# Editing a nanobody against a molybdopterin synthase sulfur carrier subunit

The surface this nanobody covers combines hydrophobic side chains on neighboring strands with a loop rich in polar and acidic residues. It belongs to the sulfur carrier subunit of molybdopterin synthase from Aquabacterium. All structures and binding effects described here are computed estimates, and none has been tested experimentally.

Target sequence: MITIRYFASLREKLGDGDALALHELGTPTVGGVREALMARSPLHAEALAARAGIRVSCDHELCDDAHAVTERAEVAFFPPVTGG

Starting nanobody sequence: EVQLVESGGGLVQAGDSLRLSCTASGRTLSDNSVAWFRQAPGKEREFVSVILLDIGIRDYADSVRGRFSISADSAKNTVYLQMNSLKPEDTAVYYCAVAGPYGIDKDEIGQSVQHWGQGTQVTVSS

Modelled complex:
């Protein structure tokens, strides 16, 4: 199972996390994970929308939607940097 | 007020390893980002690595990825930079920096730095 974690304001909206099987993804990438989660509810779709500025990591390293995921990956979503 | 003290620098041979430490005093760094920057003679200060202390998310400059590893010990209020497979190009003064929460964008993090350390010299001879 791919482990999903939400932090900061996303955790307040969506809880501590979710889980996905690799076969639930349209593509085996972080972008595929985002799309599968967005399909779960209107709240997920709003919170994780591609242009919302939400940052993403895979296995504790900052990445982008193109990053490949494996069956045991941990993908995290968290808010953008606050300026200055 | 936060003060940052770097240590662990020195003179080593190419291929050697060093571990730098950055210890903060004045307050606990609970949800800040801590970054390492470096500056070689005649060059601009450049980003090396960052860790978001709250959630443990890390990033690295491409030039050091796979060779350097950043970590934290919250009990000691200390961040480490493990530098393996050192090259002469890594010769620089290394600075520890504290930025605000979730400051991880390597292109912008220098603008959000709240405190800089005084730096520690790393020299890698061929």
């Amino acid at each position: 199972m791919i482990t999903i974690r939400y932090f900061a304001s996303l955790r307040e909206k969506l809880g501590d996390g979710d889980a996905l099987a690799l076969h639930e993804l349209g593509t085996p990438t972080v972008g595929g994970v985002r799309e599968a989660l967005m399909a779960r509810s209107p709240l997920h779709a709003e919170a994780l929308a591609a242009r919302a500025g939400i940052r993403v990591s895979c296995d504790h390293e900052l990445c982008d939607d193109a990053h490949a995921v494996t069956e045991r990956a941990e993908v995290a979503f968290f808010p953008p940097v606050t300026g200055g | 007020e936060v003060q940052l003290v770097e240590s662990g620098g020195g003179l080593v041979q190419a291929g050697d390893s060093l571990r730098l430490s950055c210890t903060a005093s004045g307050r606990t760094l609970s949800d800040n980002s801590v970054a390492w920057f470096r500056q070689a003679p005649g060059k601009e200060r450049e980003f090396v690595s960052v860790i978001l202390l709250d959630i443990g998310i890390r990033d690295y400059a491409d030039s050091v990825r796979g060779r350097f590893s950043i970590s934290a010990d919250s009990a000691k209020n200390t961040v480490y930079l493990q530098m393996n497979s050192l090259k002469p190009e890594d010769t620089a003064v290394y600075y520890c920096a504290v930025a605000g929460p979730y400051g991880i964008d390597k292109d912008e993090i220098g603008q959000s730095v709240q405190h800089w350390g005084q730096g520690t010299q790393v020299t890698v001879s061929s």

Numbering runs sequentially along each chain and follows no antibody scheme. Initially, the binder's CDR2 loop lies across target Phe7, Phe78 and the stretch from Ser57 to Leu62, while CDR3 meets target Ala8, Leu62 and Phe78. Every edit is to the binder, and each variant is built on the running best and compared with it.

## Gly56Asp and Arg58Tyr

In CDR2, Gly56 grazes target His60, and Arg58 forms backbone hydrogen bonds with target His60 and Leu62. With Gly56Asp and Arg58Tyr, predicted binding is stronger, and the variant becomes the running best.

Asp56 hydrogen-bonds through its backbone to target His60. Tyr58 keeps the backbone pairing and rests against target His60 and Glu61. Either addition could explain the gain, which comes despite binder Asp59 now lying near the like-charged target Glu61.

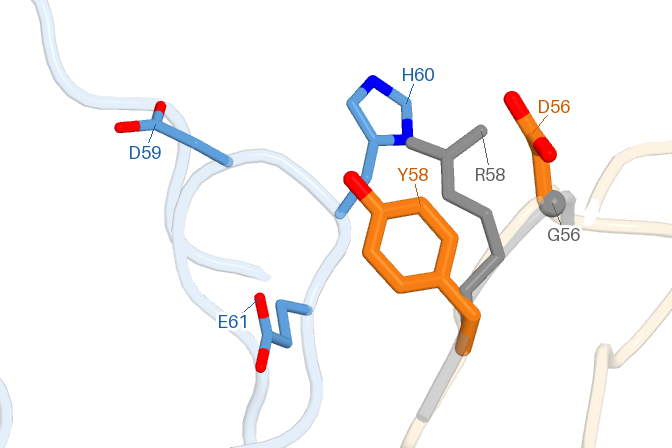
Arg58Tyr and Gly56Asp beside target Asp59, His60 and Glu61, with old side chains gray, new ones orange and target residues blue. These views use one predicted model apiece and draw its polar contacts as dashes; a bond that most other predictions lack is treated as absent in the text.

## Asp59Asn and Gly100Phe

Asp59Asn removes that charge from a residue lying against target Leu62, while Gly100Phe alters a CDR3 position with no lasting target contact. Predicted binding is about the same, so neither is kept.

Asn59 still meets target Leu62, Phe100 brushes target Gly83, and binder Leu52 loses its packing against target Phe78. Small gains and losses may cancel.

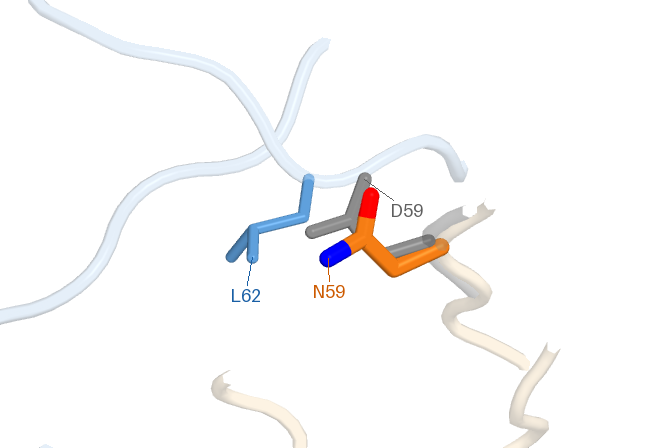
Asp59Asn beside target Leu62.

## Ile55Lys, Ile57Arg, Tyr58Phe and Gly103Asn

Ile55 sits against target Phe7 and Phe78, and Ile57 against Ser57 and Phe78. Tyr58 lines the target's His60 loop, and Gly103 skims target Val81. Together, these edits are predicted to impair binding severely and are discarded.

No reliable pose emerges. Placing two positive charges on a hydrophobic patch is a plausible cause, though no edit is isolated.

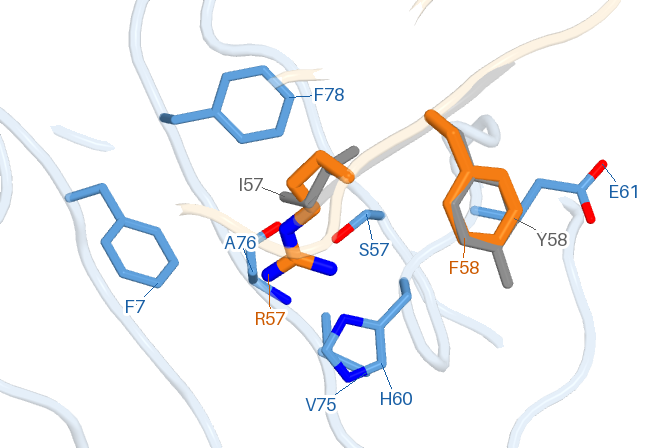
Ile57Arg and Tyr58Phe, laid onto the earlier design's pose, near target Phe7, Ser57, His60, Glu61 and Phe78.

## Asn32Tyr, Leu52Ile, Asp59Asn and Gly103Arg

Asn32 in CDR1 has no stable target contact. Leu52 meets target Phe78, Asp59 meets Leu62 near Glu61, and Gly103 just reaches Val81. The modelled interaction gets much stronger with these four edits, and all carry forward.

Arg103 lies along target Val81 and hydrogen-bonds to the backbone of target Gly83, while binder Asp105 gains a salt bridge to target Arg55 and Tyr102 gains packing on target Phe78. Asn59 removes the like-charge pairing, Ile52 only brushes Phe78, and Tyr32 makes no steady contact. A better-anchored CDR3 is a likely explanation, but the credit cannot be divided.

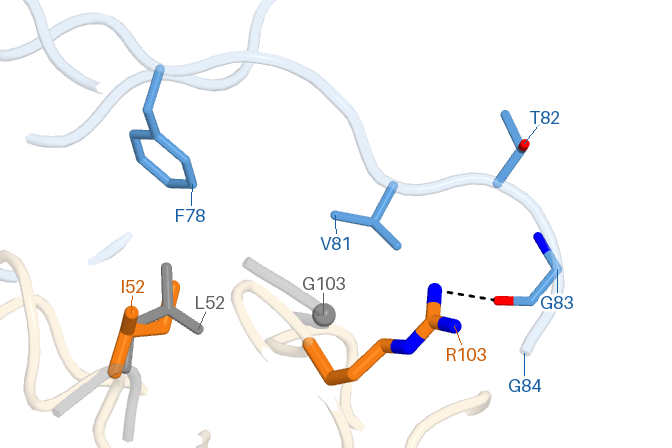
Gly103Arg and Leu52Ile with target Phe78, Val81, Thr82, Gly83 and Gly84.

## Ile52Thr and Tyr58Phe

Ile52Thr makes a residue at the edge of target Phe78 smaller and more polar. Tyr58Phe removes the hydroxyl from the ring against target His60 and Glu61. Predicted binding is far weaker, and the running best stands.

Phe58 keeps the tyrosine's contacts, but Thr52 loses touch with the target. Binder Ile55, Asp56 and Tyr60 each lose packing, although CDR3 gains some. Ile52 may help position its neighbors, but the missing hydroxyl could also matter.

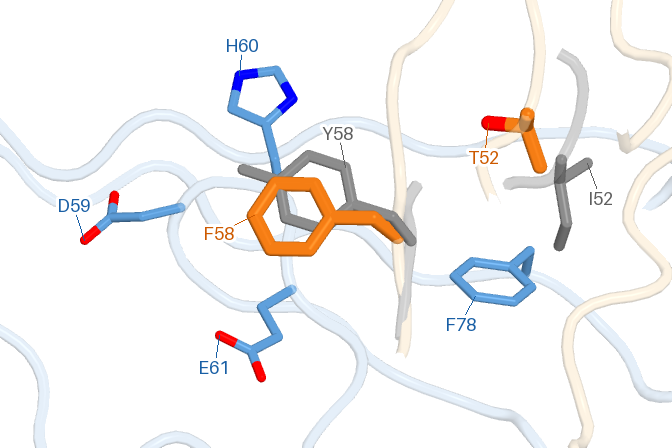
Tyr58Phe and Ile52Thr with target Asp59, His60, Glu61 and Phe78.

## Ile55Phe, Ile57Tyr, Tyr102Met and Arg103Tyr

Both isoleucines contact target Phe7 and Phe78. Tyr102 covers target Ala8, Phe78 and Val81, and Arg103 reaches Val81 and Gly83. Replacing all four is predicted to destabilize the complex greatly, so the variant is dropped.

Its binding geometry is uncertain. Larger rings may crowd the target's phenylalanines while CDR3 loses its established contacts.

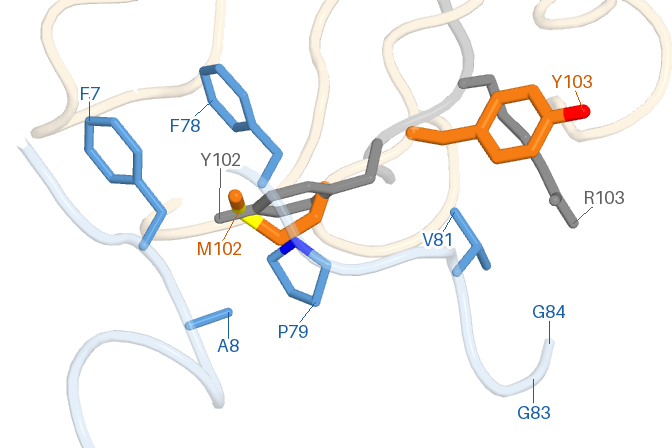
Tyr102Met and Arg103Tyr near target Ala8, Phe78, Val81 and Gly83.

## Pro101Asp

Pro101, in CDR3, lightly touches target Val81. Pro101Asp is predicted to improve binding and joins the running best.

Asp101 brushes target Val81 and Thr82, and its neighbor Tyr102 now packs against Thr82. With no new salt bridge, the benefit may come from the loop settling closer to the target's tail.

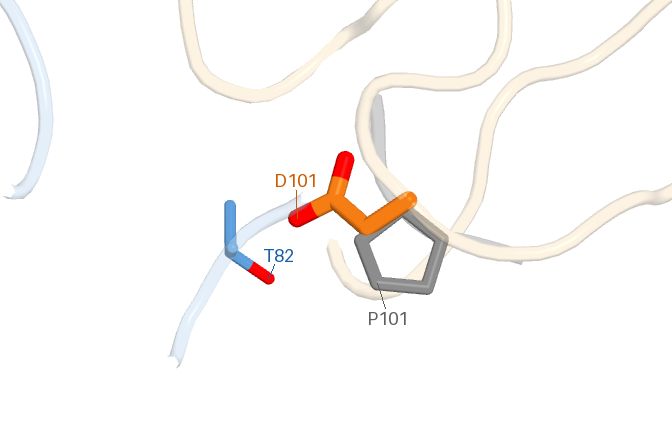
Pro101Asp beside target Thr82.

## Ile52Phe and Asp56Glu

Ile52Phe enlarges the residue skimming target Phe78, and Asp56Glu lengthens the one that packs against and hydrogen-bonds to target His60. The modelled interaction gets much weaker, and both are set aside.

The variant has no dependable pose. CDR2 may lack room for the extra bulk at one or both positions.

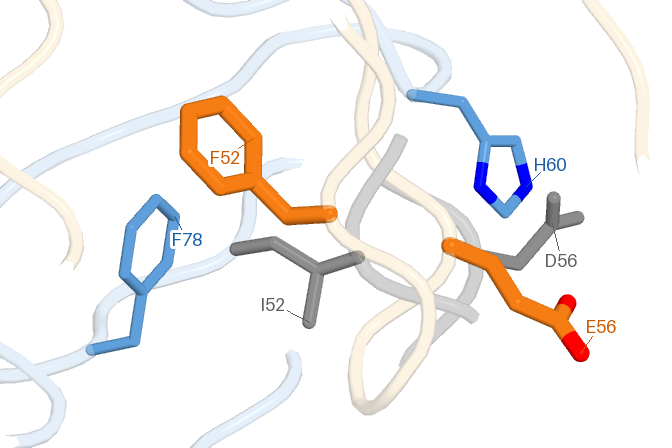
Asp56Glu and Ile52Phe with target His60 and Phe78.

## Tyr102Phe and Asp105Gly

Tyr102 spans target Ala8, Phe78, Pro79, Val81 and Thr82, while Asp105 pairs with target Arg55. With Tyr102Phe and Asp105Gly, predicted binding is much weaker, leaving the running best unchanged.

Phe102 retains only target Ala8 and Phe78, and Gly105 scarcely reaches Arg55. Binder Glu108 takes over the salt bridge, apparently without making up for the losses. Either edit could be responsible.

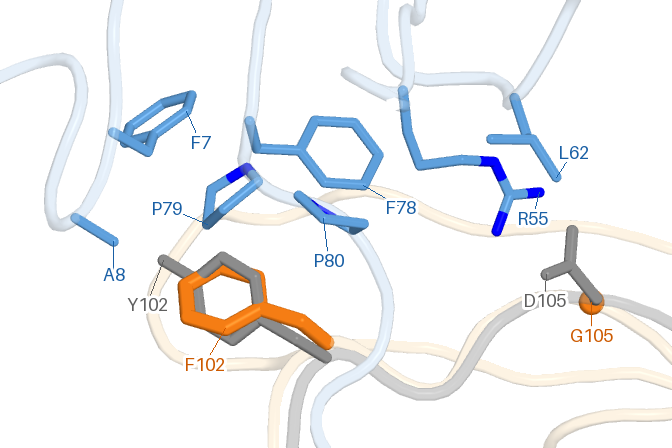
Tyr102Phe and Asp105Gly near target Ala8, Arg55, Phe78 and Pro79.

## Tyr58Arg

Besides its backbone pairing and its packing on target His60 and Glu61, Tyr58 now hydrogen-bonds to the backbone of target Asp59. Restoring the original residue with Tyr58Arg is predicted to impair binding, so tyrosine stays.

Arg58 keeps only the backbone pairing, and binder Tyr102 slips off target Val81. This single edit suggests that the tyrosine side chain contributes in its own right. A positive charge near an acidic loop need not produce a salt bridge.

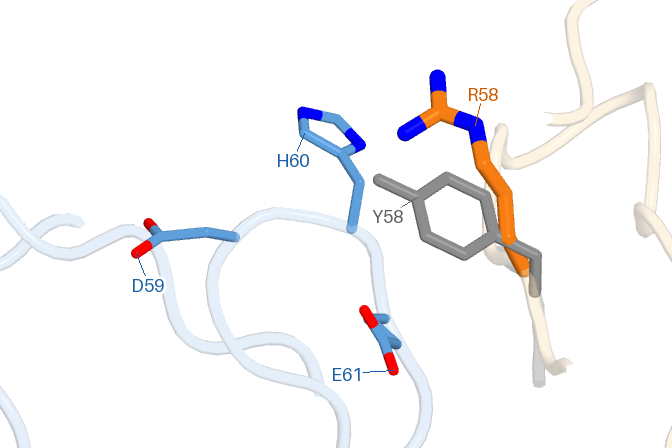
Tyr58Arg beside target Asp59, His60 and Glu61.

## Tyr58Met, Asn59Tyr, Tyr102Phe and Asp105Arg

Tyr58 and Asn59 lie along the target's Asp59 to Leu62 loop. Tyr102 covers target Phe78 and the tail beyond it, and Asp105 pairs with target Arg55. These edits are predicted to destabilize the complex sharply, and none is retained.

No trustworthy pose results. Asp105Arg would turn attraction to target Arg55 into repulsion, one of several possible causes.

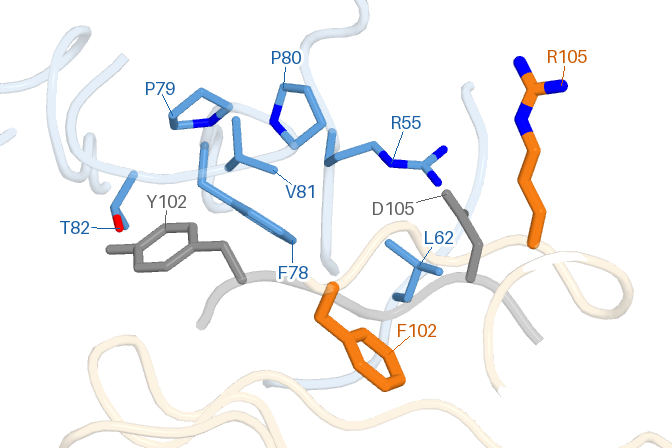
Tyr102Phe and Asp105Arg, laid onto the earlier design's pose, near target Arg55, Leu62, Phe78 and Val81.

## Ile55Phe

Ile55 nestles against target Phe7 and Phe78. With Ile55Phe alone, predicted binding is far weaker, and isoleucine remains.

Phe55 still contacts both target rings, but binder Tyr102 loses its hold on target Phe78. The larger side chain may disturb how the two binder loops share that residue.

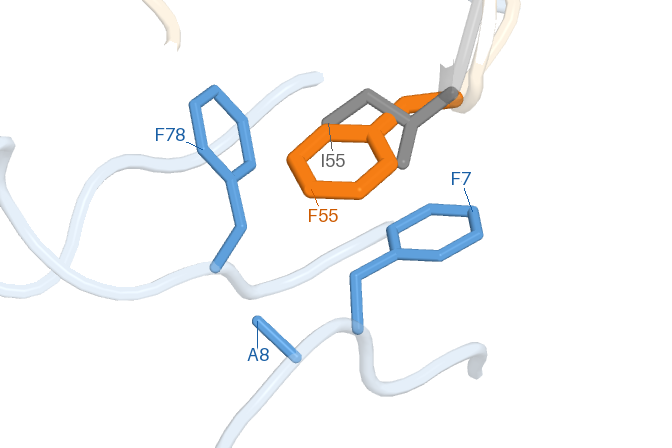
Ile55Phe with target Phe7, Ala8 and Phe78.

## Asp56Asn

Asp56 rests against target His60 and hydrogen-bonds to it through the backbone. Asp56Asn leaves the modelled interaction essentially unchanged and is not adopted.

Asn56 preserves the hydrogen bond, though not the packing. The negative charge appears dispensable, as expected for a bond made by the backbone.

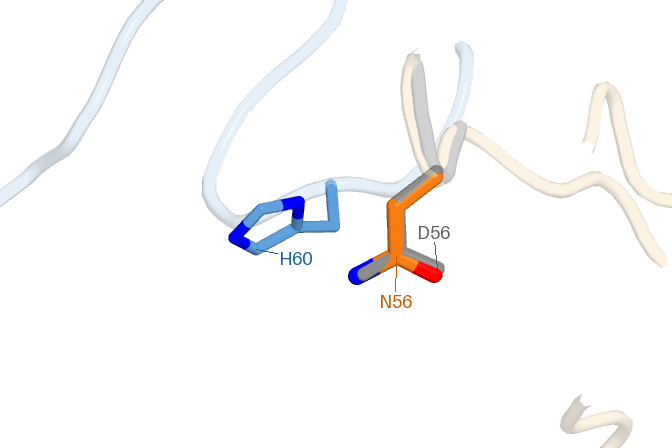
Asp56Asn beside target His60.

## Asp56Asn and Gln114Leu

The same edit beside target His60 is paired with Gln114Leu, at a CDR3 position with no persistent target contact. Predicted binding holds about level, and the running best is retained.

Asn56 again keeps its hydrogen bond. Leu114 stays clear of the target, which probably explains why its hydrophobicity adds nothing.

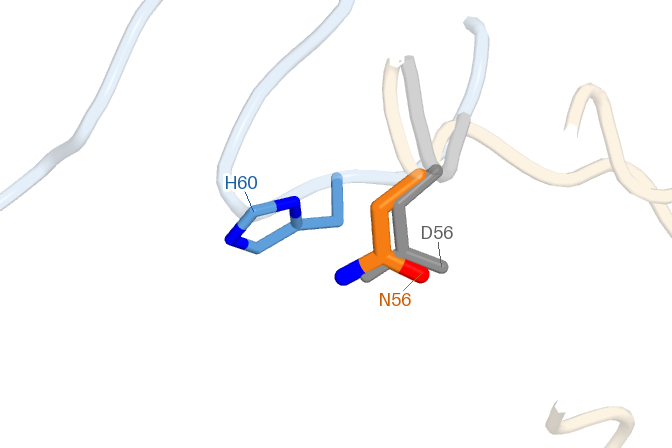
Asp56Asn in this variant, with target His60.

## Tyr58Lys, Asn59Asp, Asp101Pro and Ile104Phe

Tyr58 lines the target's His60 loop, Asn59 and Ile104 both meet target Leu62, and Asp101 grazes target Val81 and Thr82. The modelled interaction gets far weaker with these edits, which are all discarded.

The binder cannot be placed reliably. Losing Tyr58 and Asp101, each favored in a single-edit comparison, probably contributes, and Phe104 may add crowding.

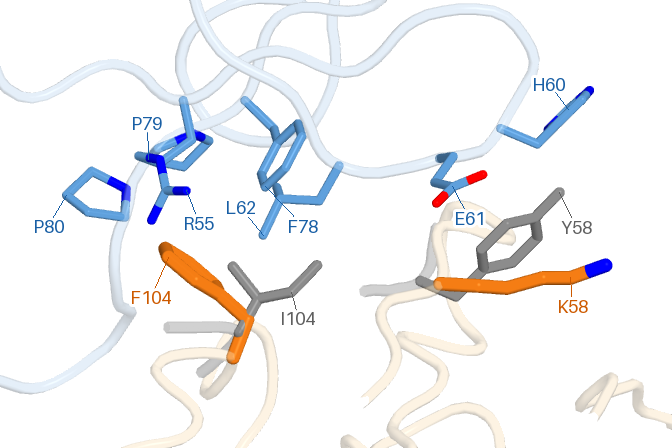
Tyr58Lys and Ile104Phe near target His60, Glu61, Leu62 and Phe78.

## Ile52Tyr and Tyr58Asn

Ile52Tyr adds a ring where isoleucine brushes target Phe78, and Tyr58Asn removes the ring against target His60 and Glu61. The pair is predicted to impair binding heavily and goes no further.

With no credible pose, crowding at the first position and lost packing at the second remain conjectures.

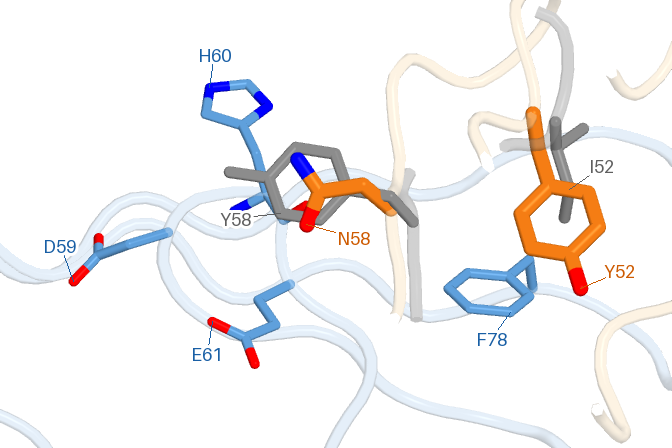
Tyr58Asn and Ile52Tyr with target Asp59, His60, Glu61 and Phe78.

## Tyr58Phe and Asp105Phe

Tyr58 hydrogen-bonds to the backbone of target Asp59, and Asp105 forms the salt bridge with target Arg55. Changing both to phenylalanine makes predicted binding much weaker, so the originals stay.

The pose is unresolved, but phenylalanine has neither a hydroxyl nor a charge, so two polar anchors are probably lost together.

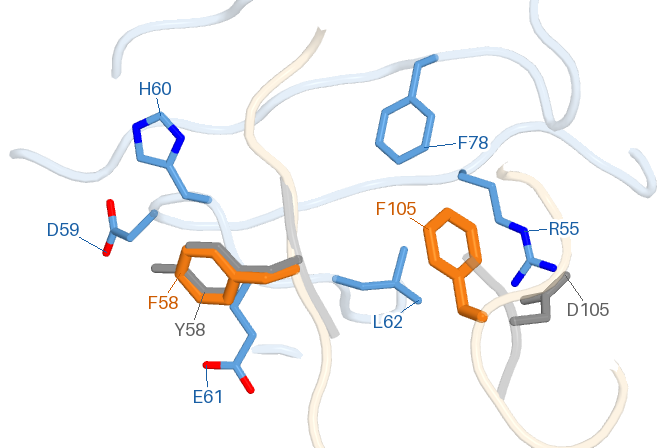
Tyr58Phe and Asp105Phe near target Arg55, Asp59, His60 and Glu61.

## Asp101Phe

Asp101 makes light contact with target Val81 and Thr82. Asp101Phe is predicted to destabilize the complex and is not kept.

Phe101 only brushes Val81, and binder Tyr102 loses target Thr82, the contact gained with Pro101Asp. Aspartate may suit this position better than proline or phenylalanine because of how it seats its neighbor.

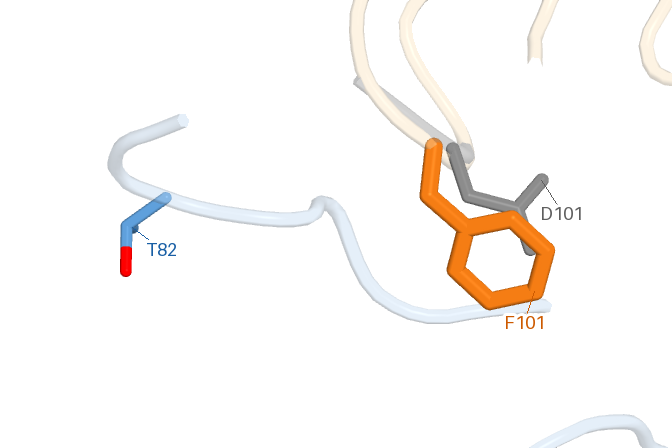
Asp101Phe beside target Thr82.

## Leu53Val and Asp54Ser

Leu53 and Asp54 lie in CDR2, and neither steadily contacts the target. With Leu53Val and Asp54Ser, predicted binding is stronger, and the variant becomes the running best.

The new residues make no steady contact either, so the interface offers no direct explanation. An effect on loop shape is possible.

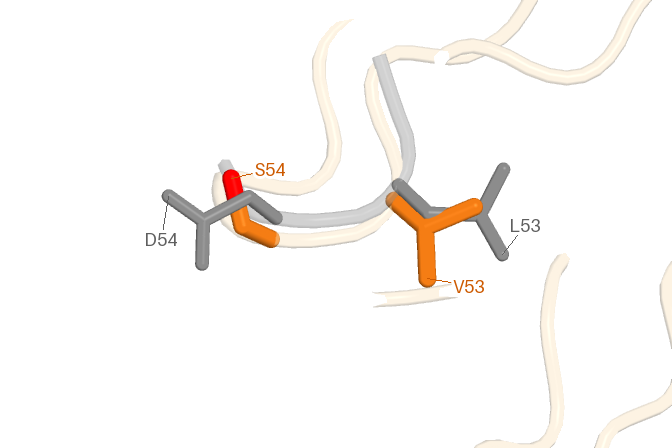
Leu53Val and Asp54Ser, with no target residue close enough to be drawn.

## The resulting design and what this target wants

That variant is the overall best, with a confidently modelled interface and much stronger predicted binding than the start. It carries Asn32Tyr, Leu52Ile, Leu53Val, Asp54Ser, Gly56Asp, Arg58Tyr, Asp59Asn, Pro101Asp and Gly103Arg.

Final nanobody sequence: EVQLVESGGGLVQAGDSLRLSCTASGRTLSDYSVAWFRQAPGKEREFVSVIIVSIDIYNYADSVRGRFSISADSAKNTVYLQMNSLKPEDTAVYYCAVAGDYRIDKDEIGQSVQHWGQGTQVTVSS

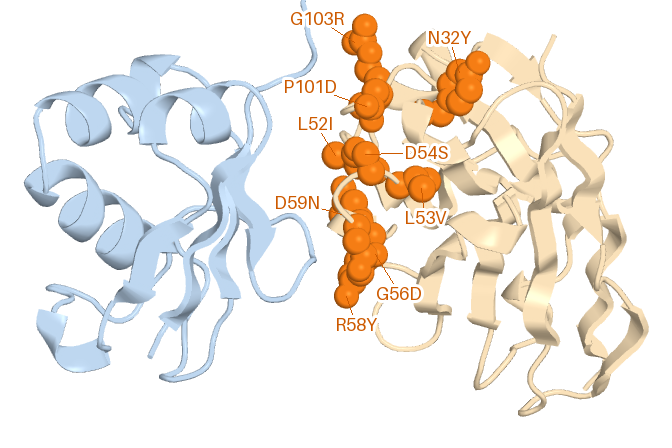
The whole final complex, with the target pale blue, the binder pale orange and side chains that differ from the start as orange spheres.

The predictions favor compact hydrophobic side chains around target Phe78 and its neighbors Phe7 and Leu62, supplied by binder isoleucines 52, 55, 57 and 104. Every variant with an aromatic, polar or charged replacement at these positions has much weaker predicted binding, although only Ile55Phe is tested alone.

Along the target's Asp59 to Leu62 loop, they favor backbone pairing reinforced by binder Tyr58, with aspartate or asparagine at position 56. Neutral Asn59 avoids a like charge beside target Glu61, which pairs with framework Arg65, though its separate benefit is unproven.

In CDR3, they favor Asp101 next to a Tyr102 that spans target Ala8, Phe78 and Val81, with Arg103 against Val81 and Asp105 facing target Arg55. Support for the last three comes from combined edits. The changes to avoid, on these predictions, are added bulk or charge on the hydrophobic patch, replacement of Tyr58 or Tyr102, and loss of the acid at position 105.